# Fitting a nanobody to a bacterial DUF4242 domain-containing protein

The end of a helix poses a mixed chemical problem. Its exposed backbone groups and nearby charged side chains need polar partners to replace the water that a binder displaces, while the adjoining nonpolar surface calls for a close fit. The target here, a bacterial DUF4242 domain-containing protein, presents such a site where a helix runs into a loop beside a second helix.

Target sequence: MSYTRVQVFEVPLSWSETMKMFRKTVEPSLNALKKQKVVSRWSSVQTGDHKGVCSGMVIAEFPNKAAMNKYLKTMAAIRDGIAADTGMQFWIYHGTVKASG

Starting nanobody: QVQLQESGGGLVQAGGSLRLSCVASGRDFSKYRMVWFRQAPGKERKFVAAIGVILIYYAESVKGRFTISRDNAKNTVHLQMNSLKPEDTAVYYCHSENLRTKESYWGKGTQVTVSS

This is the structural model for those sequences.
Amino acid sequence: MSYTRVQVFEVPLSWSETMKMFRKTVEPSLNALKKQKVVSRWSSVQTGDHKGVCSGMVIAEFPNKAAMNKYLKTMAAIRDGIAADTGMQFWIYHGTVKASG
Amino acid sequence: QVQLQESGGGLVQAGGSLRLSCVASGRDFSKYRMVWFRQAPGKERKFVAAIGVILIYYAESVKGRFTISRDNAKNTVHLQMNSLKPEDTAVYYCHSENLRTKESYWGKGTQVTVSS
């Protein structure tokens, strides 16, 4: 059964700065994992940009929970480095897909 | 016990080069963002360049002239300053931080003077 993970984030950067960071650090690894079929699809969503704090989410789909766990292991150093370098805060939600359209 | 020590400052003619070093001690700084700031006489301290765990940034005024690098094995950060201008004259400070943990440390600074 497919599996979804949503990372909600806030970061004290503009959206432009946030996207530059994403393109340099996260996107190459996400695309490599998609080519390997570990990630089925992904999207990055802007939800706000207020008073120098950008908010958004990264949504990823996986063939199963084991694929999500491989993604988490691969991305751990990148996530920790981003938090150390920017002060990004994030909240994680994940689960089995029960219905889709 | 954490200590940051800058070196490599001095007097140089415009168009010249200097290489600053910041040696950290008292812990492993490989997981820290390392930053150079500078303060000209009578001015506020200003950002110059940063090298993080994964990110590198430069102030617009130094892009293409300055290069930041790090050697984690020696717990050291370098700032290679080329094509120096009189406007680069300042005390240069090494700063270490982790923005997740809010840890922050400052060096004592090293003087850079660029004569015309």
């Amino acid at each position: 059964m497919s599996y979804t993970r949503v990372q909600v984030f806030e970061v004290p950067l503009s959206w432009s700065e946030t996207m530059k960071m994403f393109r340099k650090t996260v996107e190459p690894s996400l695309n490599a994992l998609k080519k390997q079929k570990v990630v089925s699809r992904w999207s990055s969503v802007q939800t706000g940009d207020h008073k120098g704090v950008c908010s958004g989410m990264v949504i990823a789909e996986f063939p199963n929970k084991a694929a999500m766990n491989k993604y988490l292991k691969t991305m751990a150093a990148i996530r920790d480095g981003i938090a150390a370098d920017t002060g990004m805060q994030f909240w994680i939600y994940h689960g089995t897909v029960k219905a889709s359209g | 016990q954490v200590q940051l020590q800058e070196s490599g400052g001095g007097l140089v003619q415009a168009g010249g080069s200097l290489r600053l070093s910041c040696v950290a001690s008292g812990r492993d700084f490989s997981k820290y963002r390392m930053v150079w700031f500078r303060q000209a006489p009578g001015k506020e301290r200003k950002f110059v360049a940063a090298i993080g765990v994964i990110l590198i940034y430069y102030a617009e005024s130094v892009k293409g002239r300055f290069t930041i690098s790090r050697d984690n094995a020696k717990n050291t950060v370098h700032l290679q300053m080329n094509s120096l201008k009189p406007e680069d004259t300042a005390v240069y400070y090494c700063h270490s931080e982790n923005l997740r943990t809010k840890e922050s440390y400052w060096g004592k600074g090293t003087q850079v003077t660029v004569s015309s």

All structures and binding outcomes below are a model's predictions, and none comes from an experiment. Residues are numbered sequentially along each chain, without an antibody numbering scheme. Target residues are labelled as such, and all others belong to the nanobody, whose binding loops are CDR1, CDR2 and CDR3. Each design edits the incumbent, the best sequence so far.

## Design 1: L99->I and R100->M

In CDR3, L99 lies against target D85 and T86, and R100 against target A83. Their backbones hydrogen-bond to the backbones of target A84 and A83, respectively.

The edits are predicted to impair binding. The model finds no reliable placement for the nanobody, so new contacts cannot be assigned. Isoleucine branches close to the main chain and may disturb the backbone pairing, although the loss of charge at 100 could also matter.

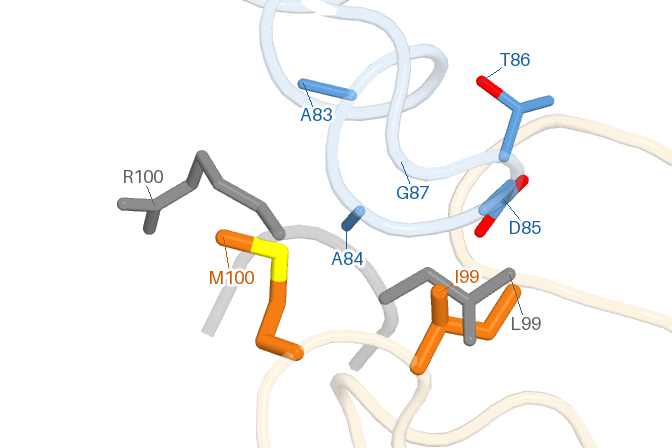
L99->I and R100->M beside target A83 to G87, with old side chains gray, new ones orange and target residues blue. Throughout, dashed lines are the polar contacts of just the one model drawn; some don't hold up in repeat predictions, and the text doesn't count them.

## Design 2: R33->L and L55->F

R33 in CDR1 hydrogen-bonds to the backbone of target D85. L55 in CDR2 touches target M21 and D85, and bonds to the latter through its own backbone.

Computed binding goes down, and the starting sequence remains the incumbent. The docking is uncertain. Leucine at 33 cannot donate a side-chain hydrogen bond, a plausible cost that this design cannot separate from the effect of F55.

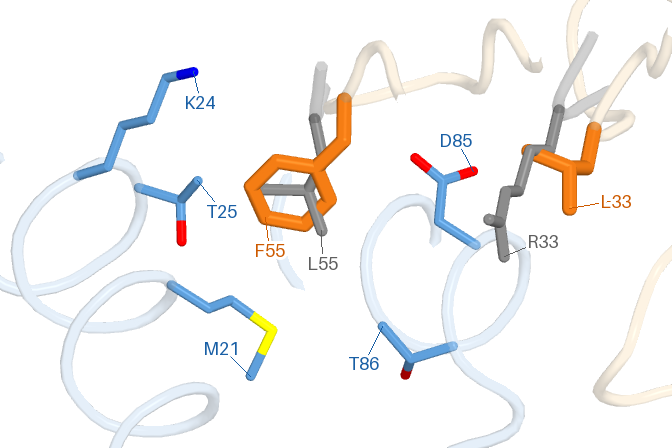
L55->F and R33->L with target M21, T25 and D85.

## Design 3: I54->L and L99->K

I54 in CDR2 sits among target T25, I78, G81 and I82, its backbone bonded to target D85. L99 rests on target D85 and T86 and pairs with the backbone of target A84.

Predicted affinity increases, and both edits enter the incumbent. L54 and K99 keep their predecessors' contacts, while R33 loses its hydrogen bond and L55 its packing against target D85. The contacts do not explain the gain. Leucine may fit better, or lysine may complement the nearby acidic surface.

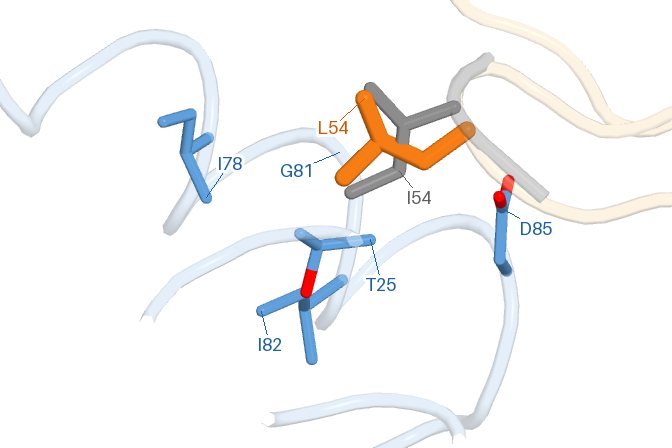
I54->L among target T25, I78, G81, I82 and D85.

## Design 4: V53->S, L54->I and L55->I

These CDR2 residues all offer backbone hydrogen bonds to target D85. V53 also covers target G81, L54 lies between the helices, and L55 meets target M21.

The combination is predicted to destabilize the complex severely, and no dependable pose emerges. Isoleucine at 54 supported the starting interface, so suspicion falls more on the lost nonpolar surface at 53 or the altered branching at 55.

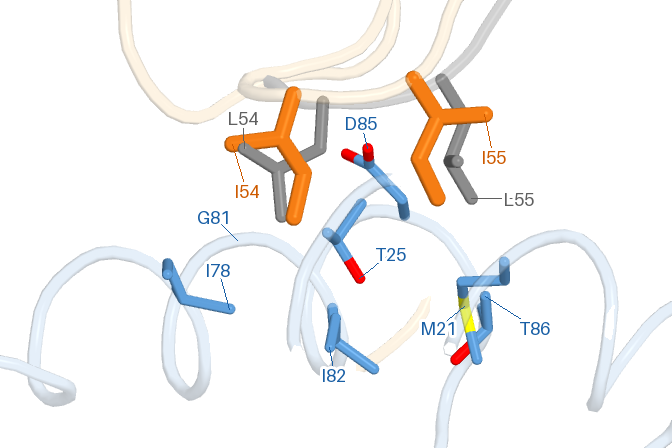
L54->I and L55->I near target M21, T25, I82 and D85.

## Design 5: R33->S, Y57->P and R100->T

R33 now only grazes target D85, and Y57 in CDR2 has no lasting target contact. R100 pairs with the backbone of target A83.

Computed binding drops steeply, leaving the interface unresolved. Proline removes a backbone NH and restricts the chain, so it could distort CDR2 without touching the target. The shorter side chains at 33 and 100 may contribute.

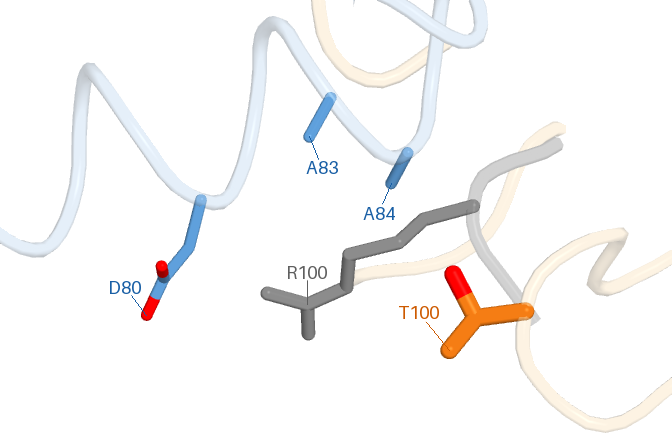
R100->T near target D80, A83 and A84, with the variant overlaid on the incumbent's pose.

## Design 6: G52->D, L55->I and Y57->F

G52 in CDR2 lies just within reach of target D85. L55 contacts target M21, while Y57 has no consistent partner.

These edits are predicted to be very damaging, and the model cannot settle on a complex. Aspartate at 52 would bring a negative charge near target D85, making repulsion or crowding a reasonable suspect.

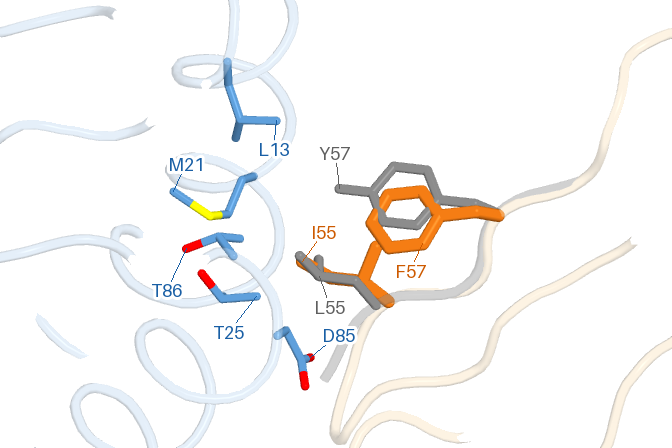
L55->I and Y57->F superimposed on the incumbent's pose, with target L13, M21, T25 and D85.

## Design 7: G52->A and R100->F

G52 skirts target D85, and R100 leans on target A83 while bonding to its backbone.

Predicted affinity decreases sharply, with no trustworthy pose to inspect. Glycine permits tight spaces and unusual backbone angles, so even an added methyl group could be costly. The aromatic ring at 100 is an alternative cause.

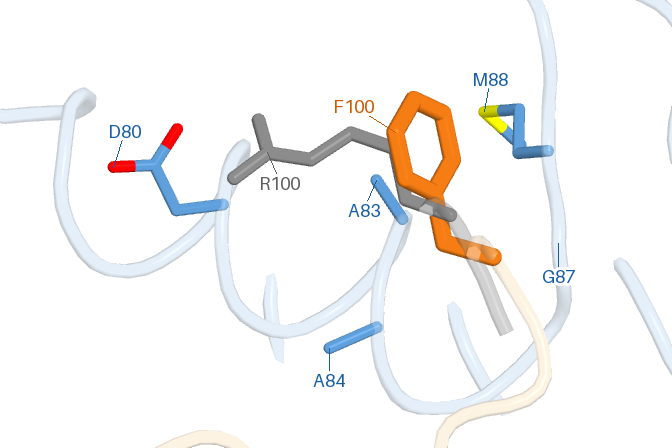
R100->F beside target D80, A83, G87 and M88.

## Design 8: L54->Y, Y57->M and K99->S

L54 occupies the patch around target I78 and I82, and K99 extends over target D85 and T86. Y57 makes no persistent contact.

The edits are predicted to impair binding greatly, and the new contacts are undetermined. Tyrosine may be too large for the patch, while serine lacks the long chain that lysine lays against the target.

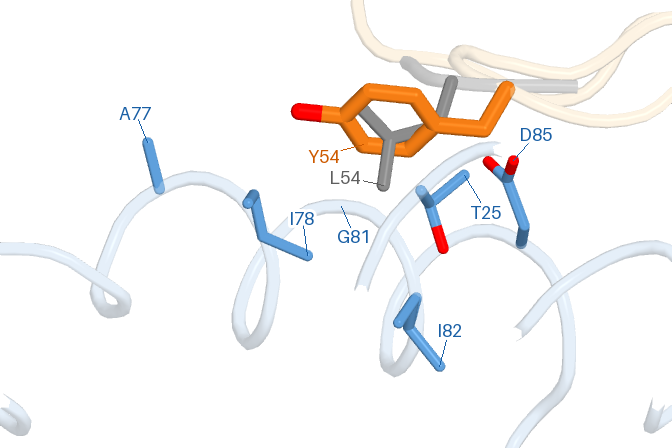
L54->Y among target T25, I78, G81 and I82.

## Design 9: G52->P, N98->D and R100->D

G52 borders target D85. In CDR3, N98 touches target A84 and R100 touches target A83.

Computed binding falls far below the incumbent's, and the nanobody has no clear position. Proline could reshape CDR2. The aspartates also make CDR3 considerably more negative near target D80 and D85, though neither can be blamed individually.

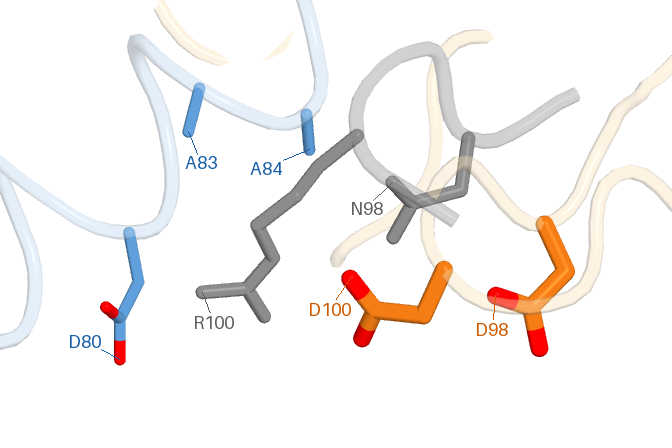
R100->D and N98->D placed on the incumbent's pose, beside target D80, A83 and A84.

## Design 10: V53->F and S104->E

V53 rests on target G81 and bonds through its backbone to target D85. S104 in CDR3 has no regular contact with the target.

The pair is predicted to destabilize the complex strongly, and no convincing arrangement results. A glycine in a helix leaves a shallow surface that a partner can approach closely. Valine probably suits that spacing at target G81, whereas phenylalanine could hold the chains apart.

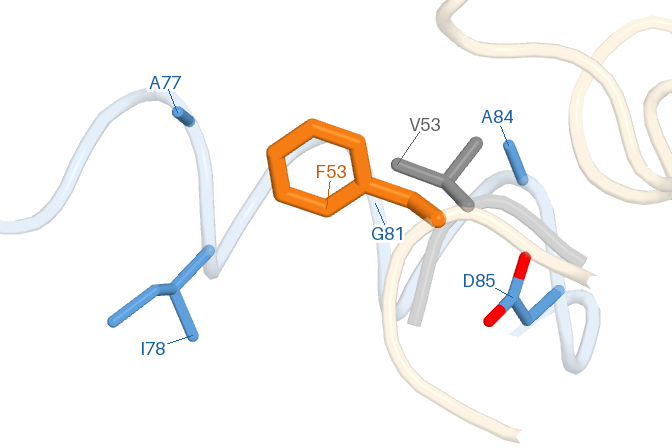
V53->F facing target A77, G81, A84 and D85.

## Design 11: L55->I and R100->L

L55 meets target M21 and bonds to target D85 through its main chain. R100 lies along target A83.

Predicted affinity decreases greatly, and the pose is again uncertain. Every design containing I55 has fared poorly, which suggests that branching near this backbone is unfavorable. Each also carried other edits, here the replacement of a charged residue by a nonpolar one.

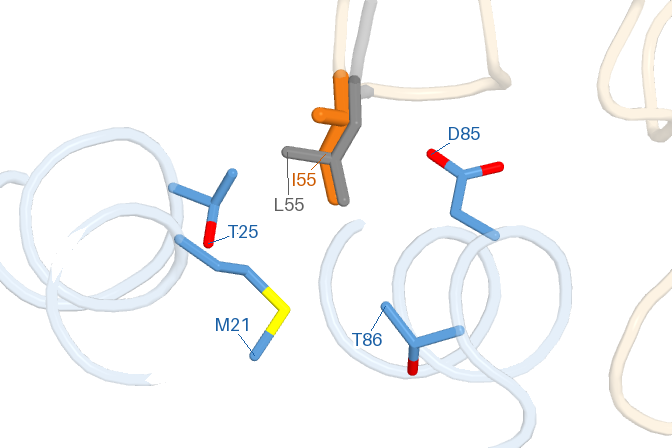
L55->I with target M21, T25, D85 and T86.

## Design 12: V53->P, L54->I and K99->L

V53 and L54 cover target G81 and direct backbone hydrogen bonds toward target D85. K99 contacts target A84, D85 and T86.

This set is predicted to be highly damaging and yields no reliable interface. I54 and L99 restore the starting residues, so proline is the only difference from a sequence that did dock. Its nitrogen bears no hydrogen, which probably removes the bond from 53 to target D85.

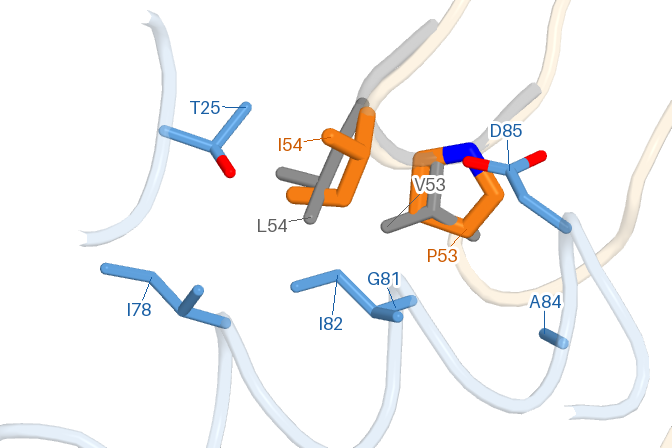
L54->I and V53->P near target I78, G81, I82 and D85.

## Design 13: V53->A, L55->N and R100->L

V53, L55 and R100 lie against target G81, M21 and A83, respectively.

Computed binding goes down by a wide margin, without a well-defined pose. Alanine offers less surface than valine, and asparagine is a polar neighbor for methionine. Both could weaken the nonpolar packing around CDR2's hydrogen bonds, while the share due to L100 is unknown.

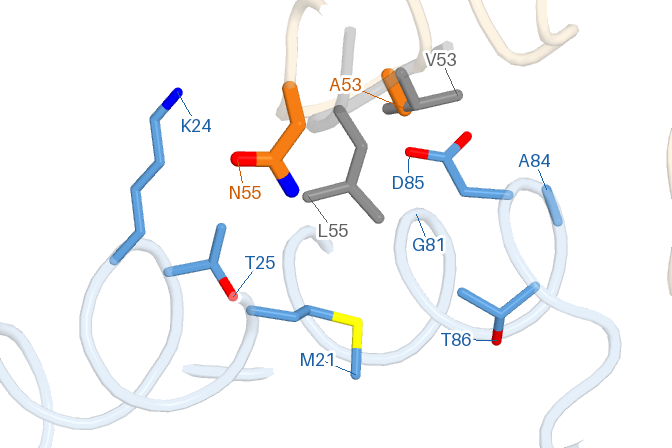
L55->N and V53->A with target M21, T25, G81 and D85.

## Design 14: L54->R and K99->N

L54 nestles against target T25, I78, G81 and I82, while K99 runs across target D85 and T86.

The edits are predicted to impair binding severely, so design 3 remains the incumbent. No new contacts can be read with confidence. Arginine would probably pay a desolvation penalty in the largely nonpolar patch, and asparagine may be too short to replace lysine.

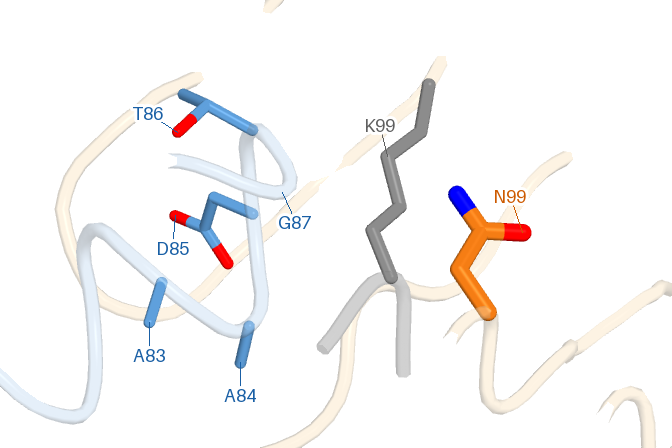
K99->N overlaid on the incumbent's pose, beside target A83 to G87.

## Design 15: R33->W and L55->F

R33 makes only glancing contact with target D85. L55 touches target M21, its backbone bonded to target D85.

The pair is predicted to be advantageous and is carried forward. W33 rests on target D85 and hydrogen-bonds to its backbone. F55 keeps its own backbone bond and spreads across target M21, T25 and D85. CDR3 loosens, as N98 leaves target A84 and K99 loses both its bond to target A84 and its contact with target T86.

The broader aromatic packing may outweigh those losses. F55 also appeared in design 2, so its value seems to depend on the residue at 33 or on the L54 and K99 background.

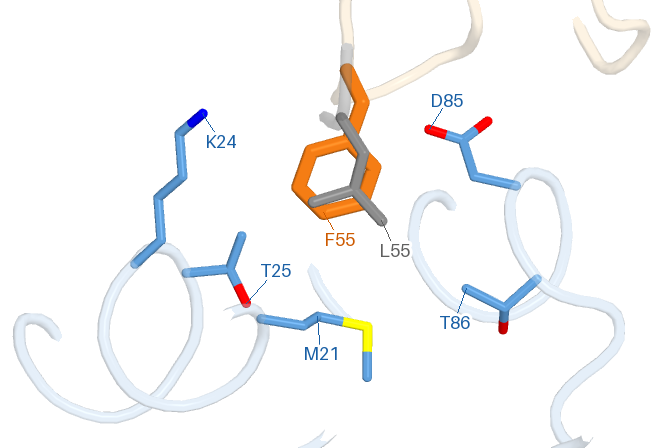
L55->F against target M21, K24, T25 and D85.

## Design 16: V53->Q, L54->F and K99->Y

In the new incumbent, V53 touches target G81, L54 touches target G81 and I82, and K99 touches target D85.

Predicted affinity decreases steeply, and the model offers no secure docking. All the replacements add bulk, which may keep CDR2's backbone from approaching target D85.

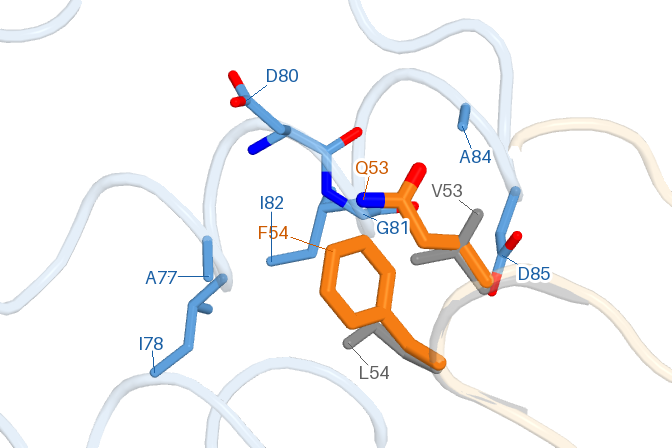
L54->F and V53->Q superimposed on the incumbent's pose, near target I78, G81, I82 and D85.

## Design 17: W33->R, N98->R and R100->D

W33 lies on target D85 and bonds to its backbone. N98 now lacks a stable partner, and R100 only brushes target A83 and G87.

The edits are predicted to stabilize the complex, and all join the incumbent. R98 forms a salt bridge with target D80 and rests on target A84. D100 sits against target A83 and pairs with its backbone, while K99 recovers its bond to target A84 and its contact with target T86. R33 scarcely reaches target D85.

The salt bridge plausibly draws CDR3 back into place. Design 9 also had D100, but alongside D98 and P52. The contrast is consistent with a preference for positive charge at 98, without isolating it.

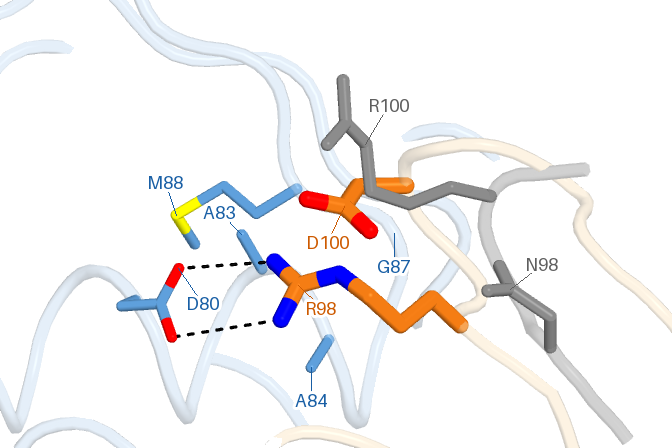
R100->D and N98->R with target D80, A83, A84 and G87.

## Design 18: R33->I, G52->A and V53->L

R33 and G52 lie at the fringe of target D85. V53 bonds to that residue through its backbone and covers target G81.

Computed binding goes down sharply, and the complex is poorly defined. As in earlier designs, extra bulk at 52 or 53 may obstruct CDR2's close approach. Isoleucine at 33 also removes a positive charge near target D85.

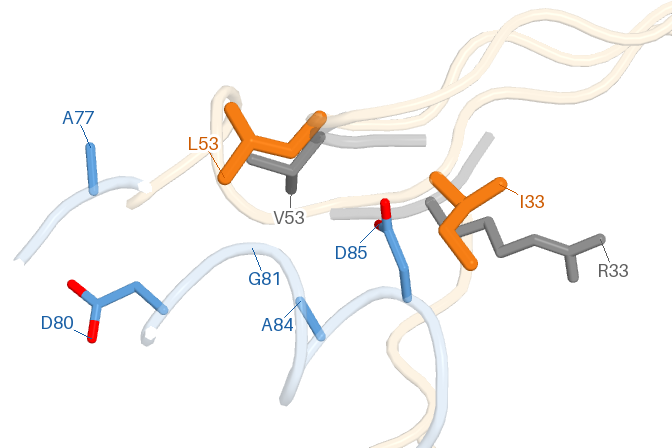
V53->L and R33->I near target D80, G81, A84 and D85.

## Design 19: Y32->L, Y57->D and S104->E

Y32 in CDR1, Y57 in CDR2 and S104 in CDR3 all lack sustained contact with the target.

The edits are predicted to improve binding, and this design becomes the incumbent. None of the new residues engages the target steadily, although R33 now settles against target D85. Direct contacts therefore do not explain the gain. An indirect effect on loop shape is possible, perhaps through L32 next to R33.

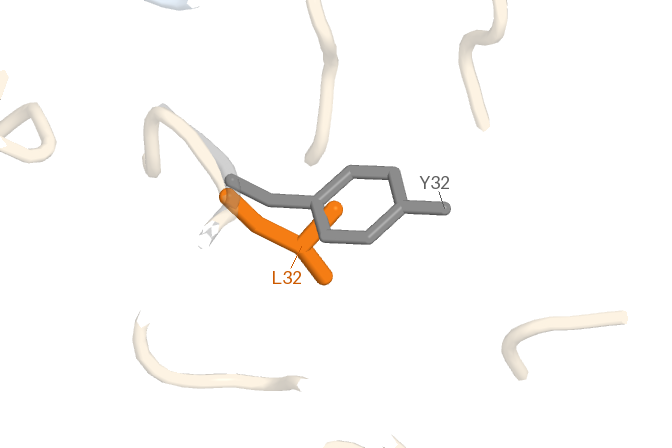
Y32->L, with no target residue near enough to be drawn.

## The final design

Design 19 is the best overall, with predicted affinity far above that of the starting nanobody.

Final sequence: QVQLQESGGGLVQAGGSLRLSCVASGRDFSKLRMVWFRQAPGKERKFVAAIGVLFIDYAESVKGRFTISRDNAKNTVHLQMNSLKPEDTAVYYCHSERKDTKEEYWGKGTQVTVSS

It carries Y32->L, I54->L, L55->F, Y57->D, N98->R, L99->K, R100->D and S104->E, with position 33 back at its original arginine. The interface is modelled with confidence and includes a hydrogen bond from the backbone of D100 to target Q89.

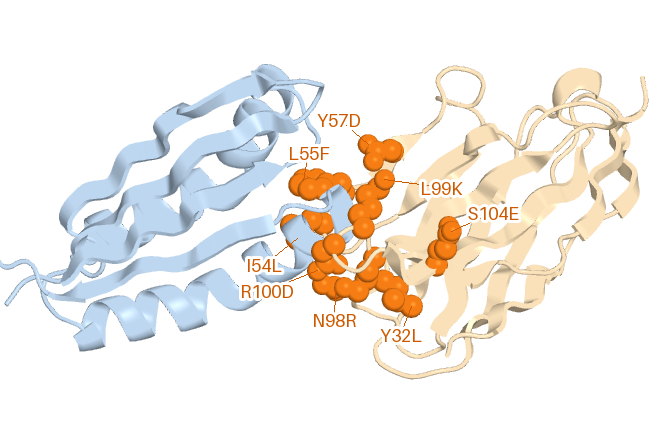
The final complex, with the target pale blue, the nanobody pale orange and side chains that differ from the start shown as orange spheres.

## What this target wants from a binder

The predictions favor an interface centered on target D85, which takes hydrogen bonds from the backbone of CDR2 positions 53 to 55. The preferred residues are glycine at 52, compact valine at 53 over target G81, and leucine at 54 against target I78, G81 and I82. Phenylalanine at 55, given suitable neighbors, covers target M21 and T25. Arginine or tryptophan at 33 can flank target D85.

In CDR3, the predictions favor backbone pairing of 99 and 100 with target A84 and A83. Arginine at 98 reaches target D80, and lysine at 99 lies along target D85 and T86. Position 100 appears to work largely through its backbone, and either arginine or aspartate can make that pairing.

The predictions disfavor designs that replace G52 or V53, put an aromatic or arginine at 54, use isoleucine or asparagine at 55, introduce proline into CDR2, or place a nonpolar side chain at 100. Because the edits always came in groups, these preferences are inferences from combinations.